Student: A histidine sits beside a phenylalanine at the site this antibody Fv is modelled on, in the carrier domain of Cochliobolus heterostrophus nonribosomal peptide synthetase 2.

The target sequence is: TETTNRIRKILAAVSKTPEEEMTNDMTIFHMGLDSISAIKVSSLLRKQGVVLSVGEMLQAGSVEKMAKLADARA

The starting antibody, numbered sequentially along each chain, is: VH: QVQLVQSGAEVKKPGASVKVSCKAFGYSFTNDVIHWVRQAPGQGLEWVGWIAMKRGITRYAQKFQGRVTMTRDTSISTAYMELSRLRSDDTAVYYCARDIFNTPPYFDSWGQGTMVTVSS VL: DIQMTQSPSSVSASVGDRVTIACQASQYIFFAVNWYQQRPGKAPQLLIYAASNLQSGVPSRFSGSGSGTDFTLTINSLQPEDFATYYCQQILGAALTFGGGTKLEIK

Predicted starting complex, target first:
């Protein structure tokens, strides 16, 4: 849940999506990103200790799946 | 097998509103996202927006913001799209399409389309 | 919004030909492209998702490639049933925009 919260906060901030809409089952595709925003999310997550490439973020899609993938690397 | 069945054709005058329905048969899909895509006669596909069936969260293409409302009734597995202040250039076939929260999303099932004609 | 420029707008080809259809995105979209086929009078159907993944039930003569801004759909041995219009769609942005379509006519 800590990893999930970090991912949710950064995605909400960068995509300008209200946190209450950032449920664990929503995908980042339904938030709408551009290429600069997607890279920024990956970079900000790395600074928080959450290592995900843009490709991995897009493949995982949901906050829950991204957290699982990142936690498996820790 | 998922089958999406849409309401019948509509003829409307400029300034009116239209509400198109899209009902799923085959199983409950309260966890799905329903997209709406339109196609003017002889033209290409244009994405209108989506609604997440479980929570009712919506996203609309900017050109339709303020004129389109997407709703749902999960008890009957039905999504709705209402377009207001109709203009002649809203004449199109309106499709619903299913997205089961795929990553990345894609539309694996489509309704048959609903022709909406706007004429004076 | 991210624009998708599709080319050519139409193409005529013979059964057995190899046909390539291109899409270019107005910004880098990684692999976030789908391809659809629409036969006359019918709803569109998914062919390829995430640039290169073939949807279940789609014949192997269809393939997709590309990443970033330039994407292609290839049909490697054109069949009579492939007479249709093809659309690319970007799925990264807030609006899921389509290309203008390519009408494939079979001689």
């Amino acid at each position: 849940t800590e990893t999930t919260n970090r991912i949710r906060k950064i995605l909400a901030a960068v995509s300008k999506t209200p946190e209450e809409e950032m449920t664990n089952d929503m995908t980042i595709f339904h938030m709408g990103l551009d290429s600069i925003s997607a890279i920024k999310v990956s970079s900000l997550l790395r600074k928080q200790g959450v290592v995900l490439s843009v490709g991995e973020m897009l493949q995982a899609g949901s906050v829950e799946k991204m957290a699982k993938l990142a936690d498996a690397r820790a | 097998q998922v089958q999406l069945v849409q309401s019948g054709a509509e003829v409307k005058k400029p300034g009116a509103s239209v509400k198109v329905s899209c009902k799923a048969f085959g199983y409950s899909f309260t966890n799905d996202v329903i997209h709406w895509v339109r196609q003017a006669p002889g033209q290409g596909l244009e994405w209108v927006g989506w609604i997440a069936m479980k929570r009712g969260i919506t996203r609309y293409a900017q050109k339709f913001q303020g004129r389109v409302t997407m709703t749902r009734d999960t008890s009957i597995s039905t999504a709705y799209m209402e377009l207001s202040r109709l203009r002649s250039d809203d004449t199109a076939v309106y499709y619903c399409a299913r997205d089961i929260f795929n990553t990345p999303p894609y539309f694996d099932s489509w309704g048959q389309g609903t022709m909406v004609t706007v004429s004076s | 919004d991210i624009q998708m420029t599709q080319s050519p707008s139409s193409v005529s080809a013979s059964v057995g030909d190899r046909v390539t259809i291109a899409c270019q995105a107005s910004q880098y979209i990684f692999f976030a492209v789908n391809w659809y086929q629409q036969r006359p009078g019918k709803a569109p159907q998914l062919l390829i998702y995430a640039a290169s993944n073939l949807q279940s039930g789609v014949p192997s003569r269809f393939s997709g490639s590309g990443s970033g801004t330039d994407f292609t759909l290839t049909i490697n041995s054109l069949q009579p049933e492939d007479f249709a219009t093809y659309y690319c769609q970007q799925i990264l942005g807030a609006a899921l925009t389509f290309g203008g379509g390519t009408k494939l006519e079979i001689k």

Tutor: That is target His30, next to Phe29. All the structures and binding effects we discuss come from a prediction model, with nothing measured in a laboratory.

Student: Heavy-chain Asp99, in CDR-H3, hydrogen-bonds to target His30 and rests against it. What does Asp99Leu do?

Tutor: It is predicted to diminish binding sharply, and no reliable pose emerges. A bulky hydrophobic side chain may fit poorly beside the polar histidine ring.

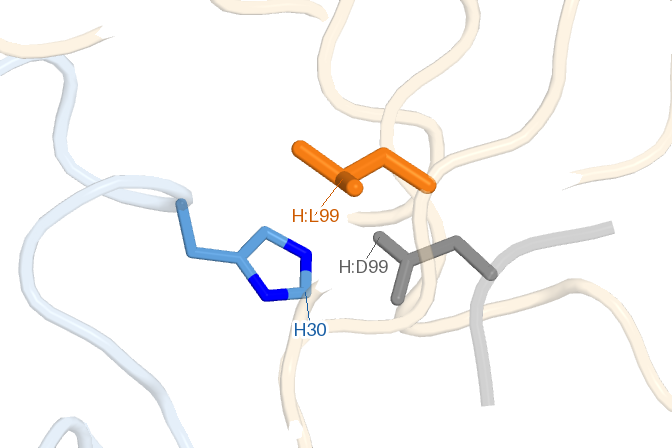
Heavy-chain Asp99Leu is shown with target His30, the old side chain in gray, the new in orange and the target in blue. Each close-up shows one of several predicted models, with close polar atoms joined by dashes; the text counts only contacts that most of the models share.

Student: Light-chain Tyr28 grazes target Ser35. What about Tyr28Arg?

Tutor: The predicted effect is neutral, so the parent sequence stays. Arginine also just brushes Ser35, suggesting a peripheral side chain.

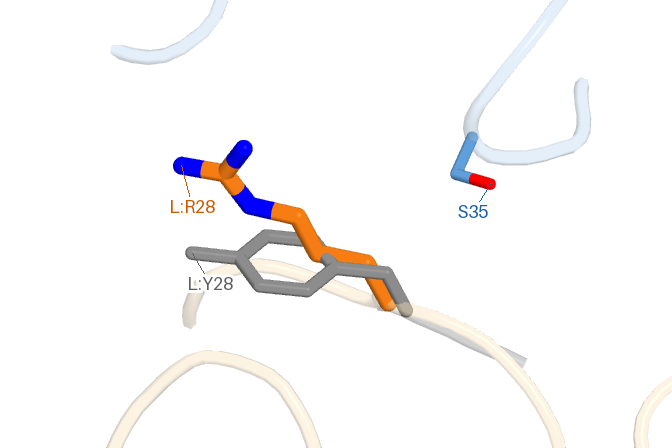
Light-chain Tyr28Arg appears beside target Ser35.

Student: And heavy-chain Ala52Asp/Ile100Arg, in CDR-H2 and CDR-H3? Neither original residue steadily touches the target.

Tutor: The pair is predicted to boost binding and enters the parent sequence. Neither new residue makes steady contact, although light-chain Tyr28 gains a backbone hydrogen bond to target Ser35. The contacts don't explain how either mutation contributes.

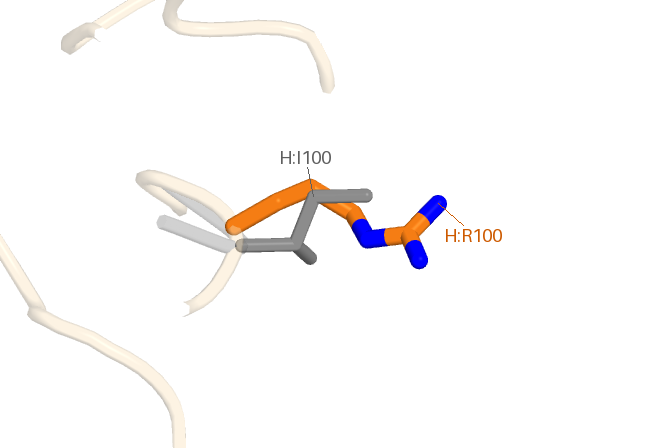
Heavy-chain Ile100Arg is shown, with no target residue near enough to draw.

Student: Heavy-chain Phe101 leans on target Asp25, while its neighbor Asn102 skims target Asp25, Thr27 and Lys65. How does Phe101Ser/Asn102Asp fare?

Tutor: The predicted effect is strongly negative. Serine only grazes target Asp25, Met26, Thr27 and His30, while aspartate keeps asparagine's faint contacts. Lost packing or repulsion from Asp25 could be responsible.

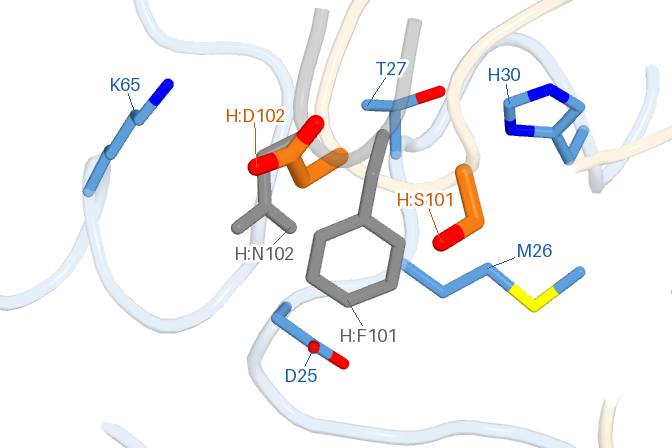
Heavy-chain Phe101Ser/Asn102Asp is drawn with target Asp25, Met26, Thr27, His30 and Lys65.

Student: What if heavy-chain Phe101Ile alone replaces that ring against target Asp25?

Tutor: In this parent sequence, it is predicted to diminish binding. Isoleucine lies against target Met26 instead, perhaps a poor trade for Asp25.

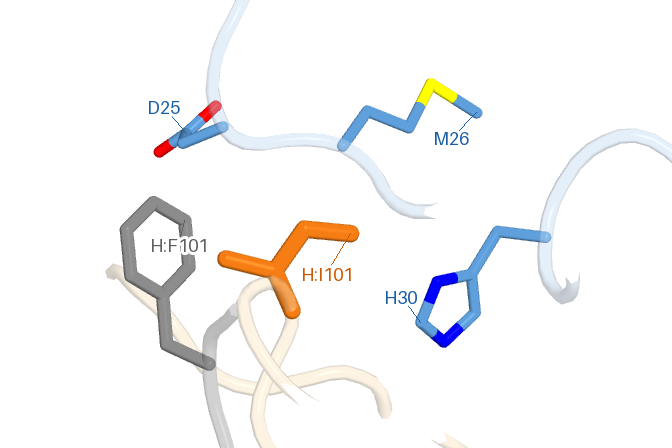
Heavy-chain Phe101Ile appears with target Asp25, Met26 and His30.

Student: How about heavy-chain Asp99Ser with light-chain Asn53Lys? The aspartate bonds to target His30, and the asparagine, in CDR-L2, has no steady contact.

Tutor: The predicted effect is positive, and both carry forward. Serine merely brushes His30, lysine brushes target Gln59, and light-chain Tyr28 and Leu92 lose contacts with target Ser35. Neither mutation can take sole credit, but the aspartate's hydrogen bond looks dispensable here. Small, polar serine may fit where leucine does not.

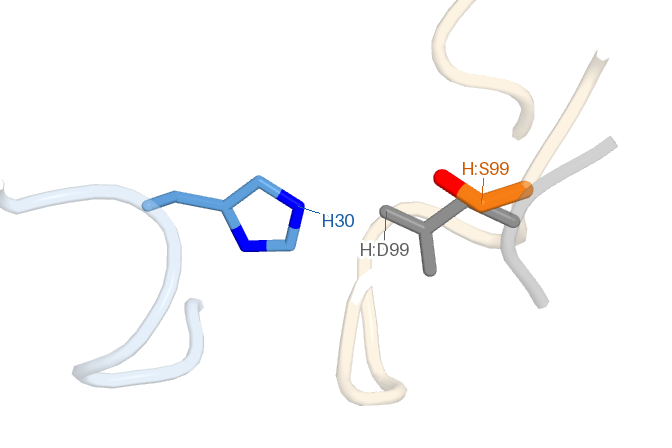
Heavy-chain Asp99Ser is shown beside target His30.

Student: Light-chain Phe30 lies against target Ser35, Val54 and Leu58. Light-chain Leu92 touches target Asp34 and bonds backbone to backbone with target Leu33. What does Phe30Tyr/Leu92Val give?

Tutor: This variant is predicted to diminish binding greatly. Tyrosine keeps Val54 and Leu58 but loses Ser35, valine loses the backbone bond, and light-chain Gln27 no longer bonds to Ser35. Valine's branching near the backbone might disturb CDR-L3, or the added hydroxyl might suit the nonpolar patch poorly.

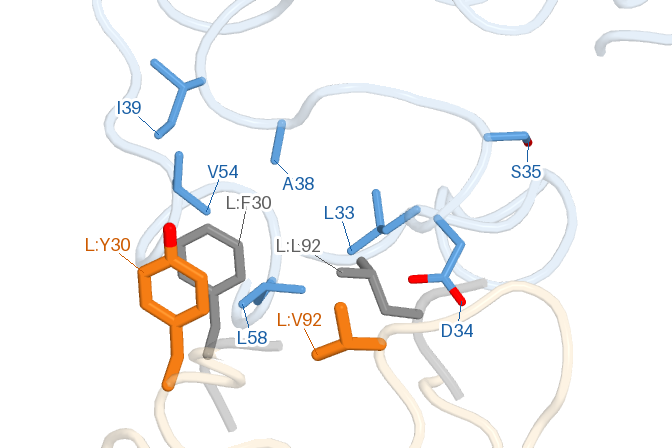
Light-chain Phe30Tyr/Leu92Val appears with target residues including Leu33, Asp34, Ser35, Val54 and Leu58.

Student: Heavy-chain Pro105 rests on target Phe29. Suppose Pro105Asp comes with light-chain Phe30Trp, at the target's Val54 and Leu58 patch?

Tutor: The predicted effect is very negative, leaving no dependable pose. A charge against Phe29 or an oversized ring could each be the cause.

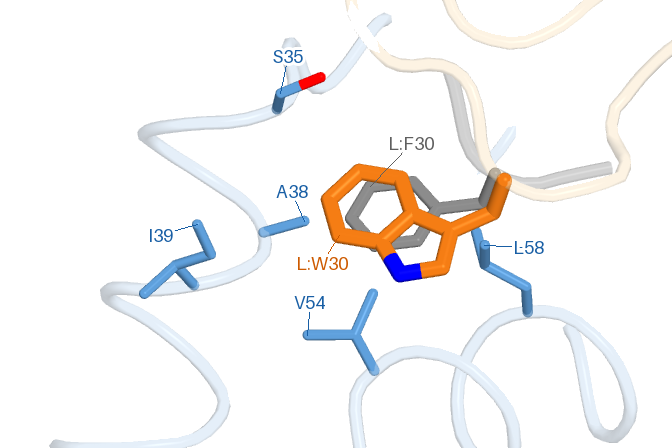
Light-chain Phe30Trp is drawn with target Ser35, Ala38, Ile39, Val54 and Leu58.

Student: Heavy-chain Phe101 now touches target Asp25 and Met26. What happens with Phe101Tyr?

Tutor: Predicted binding is about unchanged, so phenylalanine stays. Tyrosine keeps Asp25 but not Met26, and light-chain Phe30 slips off target Ser35. The hydroxyl seems to add little.

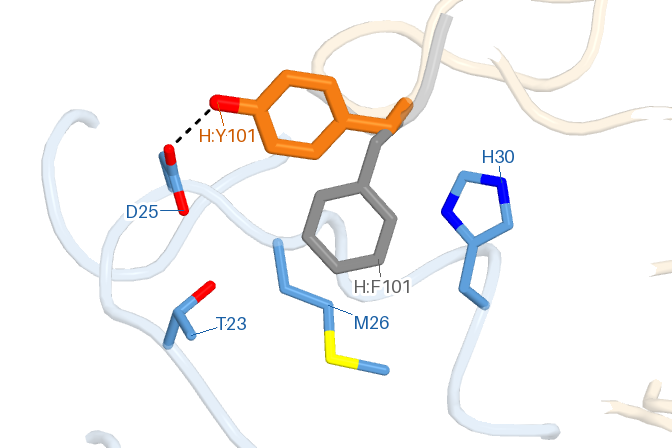
Heavy-chain Phe101Tyr is shown with target Thr23, Asp25, Met26 and His30.

Student: Heavy-chain Arg55, in CDR-H2, hydrogen-bonds to the backbone of target Glu21. What about Arg55Leu with light-chain Phe30Met, replacing the ring on target Ser35, Val54 and Leu58?

Tutor: Together they are predicted to diminish binding severely, and the antibody cannot be placed with confidence. Leucine's side chain cannot donate that bond, and flexible methionine may pack less well than a ring.

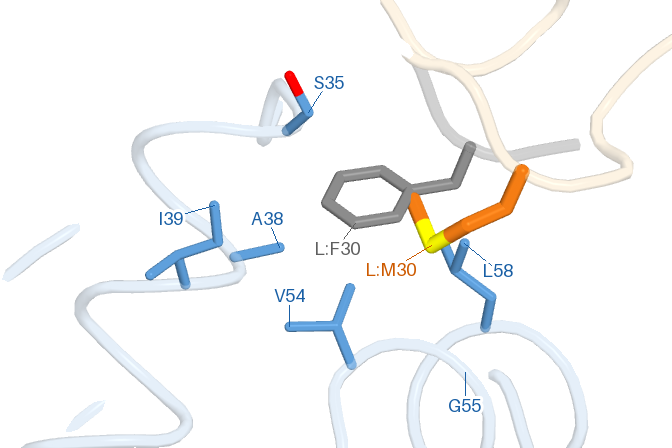
Light-chain Phe30Met appears with target residues including Ser35, Val54 and Leu58.

Student: And heavy-chain Arg55Ser alone, at that same Glu21 contact?

Tutor: The predicted effect is strongly negative. Serine makes no steady contact, and heavy-chain Asn102 trades target Asp25 for a backbone hydrogen bond to target Lys65. Arginine's reach and charge probably suit this acidic loop.

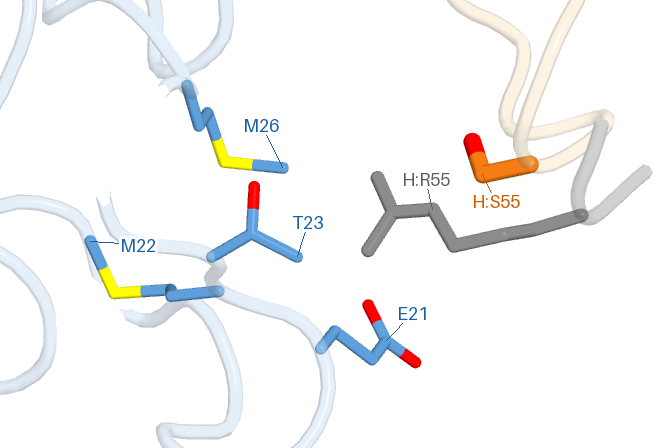
Heavy-chain Arg55Ser is drawn with target Glu21, Met22, Thr23 and Met26.

Student: In the parent sequence, heavy-chain Asn102 sits against target Asp25. What does Asn102Tyr do?

Tutor: It makes little predicted difference and is not kept. Tyrosine only skims target Asp25, Thr27 and Lys65, apparently finding no pocket for its ring.

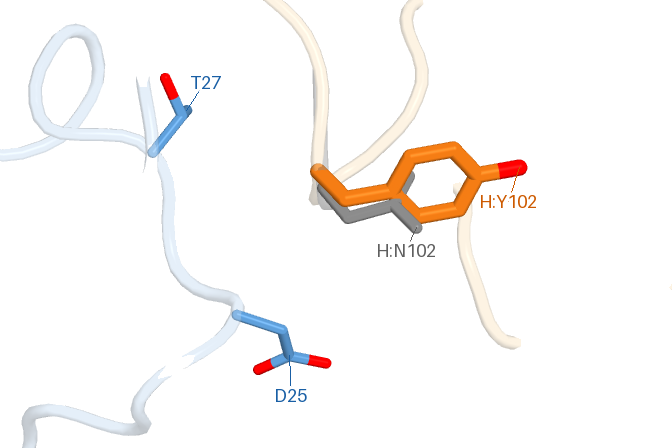
Heavy-chain Asn102Tyr is shown near target Asp25 and Thr27.

Student: What about light-chain Leu92Asp, where leucine meets target Asp34 and the backbone of target Leu33?

Tutor: It is predicted to diminish binding greatly. The pose shifts, and aspartate bonds to target Ser35 instead, while heavy-chain Arg55 and Ile57 lose target Glu21. Repulsion from Asp34 may drive the move. New hydrogen bonds need not repay contacts lost elsewhere.

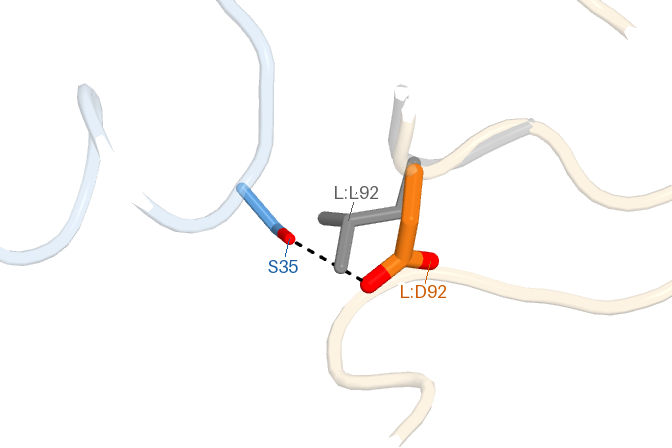
Light-chain Leu92Asp appears with target Ser35, the old binder overlaid on the new pose.

Student: Heavy-chain Trp50 presses on target His30, and heavy-chain Phe101 on target Asp25 and Met26. How does Trp50Thr/Phe101Lys turn out?

Tutor: The predicted effect is negative. Lysine forms a salt bridge with Asp25, but threonine has no steady contact. Losing the broad ring against His30 may outweigh the new charge pair, though the two mutations aren't separated.

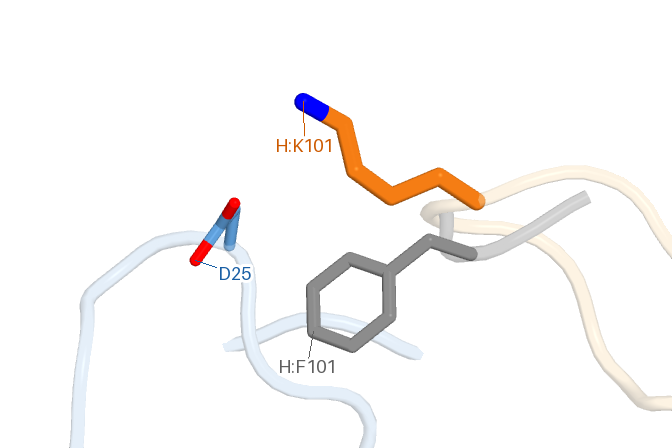
Heavy-chain Phe101Lys appears with target Asp25, the old binder overlaid on the new pose.

Student: What does heavy-chain Phe101Ile do in the current parent sequence, where the ring touches target Asp25 and Met26?

Tutor: Here it is predicted to boost binding, and it is kept. Isoleucine contacts target Asp25, Met26 and His30 together. Heavy-chain Arg55 exchanges its bond to target Glu21 for a salt bridge with Asp25, and light-chain Phe30 loses target Ser35. This variant differs from the earlier, unfavorable isoleucine variant only by heavy-chain Asp99Ser and light-chain Asn53Lys. Perhaps the nearby serine lets isoleucine settle against His30.

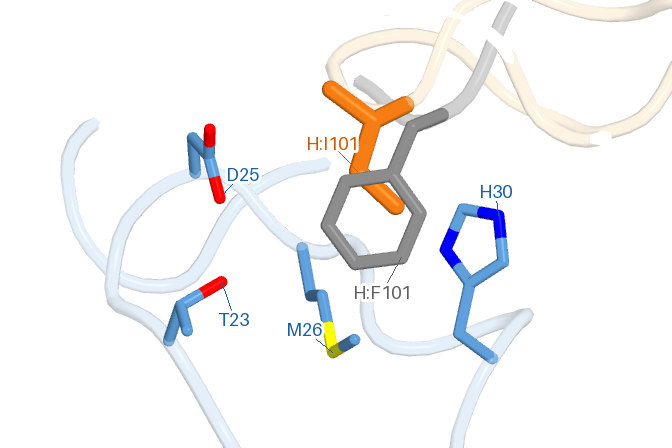
Heavy-chain Phe101Ile is drawn with target Thr23, Asp25, Met26 and His30.

Student: Heavy-chain Arg59 hydrogen-bonds to target Thr17 and forms a salt bridge with target Glu21. What about heavy-chain Arg59Glu/Ile101His, which also replaces that isoleucine?

Tutor: The predicted effect is large and negative, with no trustworthy pose. Glutamate probably repels Glu21, and histidine may not reproduce isoleucine's packing.

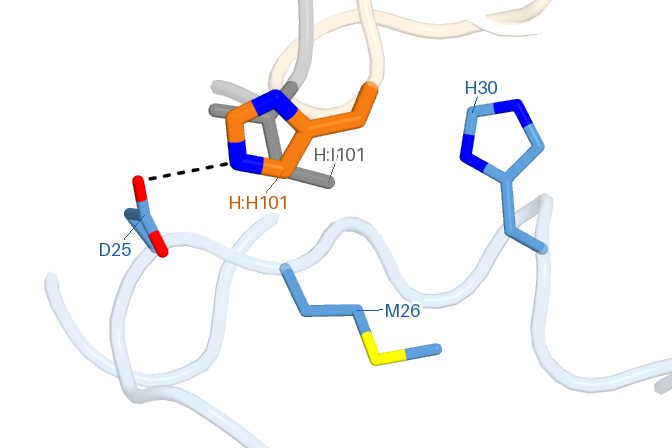
Heavy-chain Ile101His is shown with target Asp25, Met26 and His30.

Student: Which design comes out best overall?

Tutor: The one carrying heavy-chain Ala52Asp/Asp99Ser/Ile100Arg/Phe101Ile and light-chain Asn53Lys. Its predicted binding is far better than the starting antibody's, with moderate confidence in the interface.

Its sequence is: VH: QVQLVQSGAEVKKPGASVKVSCKAFGYSFTNDVIHWVRQAPGQGLEWVGWIDMKRGITRYAQKFQGRVTMTRDTSISTAYMELSRLRSDDTAVYYCARSRINTPPYFDSWGQGTMVTVSS VL: DIQMTQSPSSVSASVGDRVTIACQASQYIFFAVNWYQQRPGKAPQLLIYAASKLQSGVPSRFSGSGSGTDFTLTINSLQPEDFATYYCQQILGAALTFGGGTKLEIK

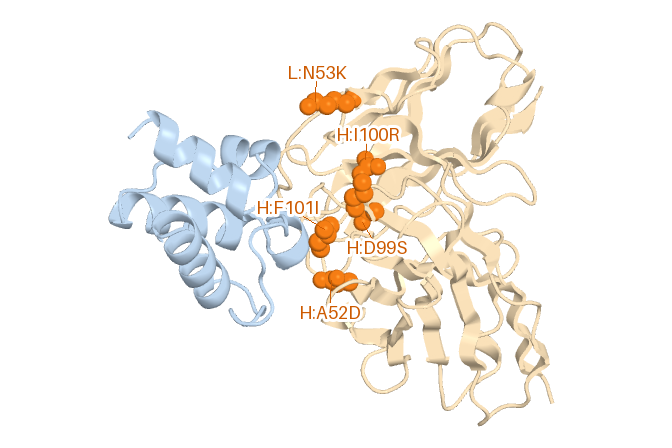
The final complex shows the target in pale blue, the binder in pale orange and the changed side chains as orange spheres.

Student: So what does this target want from a binder?

Tutor: The predictions favor long, positive side chains at heavy-chain 55 and 59, facing target Asp25 and Glu21. Around target His30, they favor heavy-chain Trp50, a small polar residue at 99 and a hydrophobic one at 101, with isoleucine preferred only alongside heavy-chain Ser99 and light-chain Lys53. Target Phe29 takes nonpolar contacts from heavy-chain Pro104 and Pro105 and light-chain Ile91. Light-chain Phe30 and Phe31 cover the patch around target Leu58, while light-chain Gln27 and Leu92 bond to the backbone of target Ser35 and Leu33.

The predictions disfavor leucine at heavy-chain 99, a short side chain at heavy-chain 55 and aspartate at light-chain 92. Acids at heavy-chain 59 or 105 and replacements for heavy-chain Trp50 or light-chain Phe30 also look risky, though that evidence comes only from paired mutations.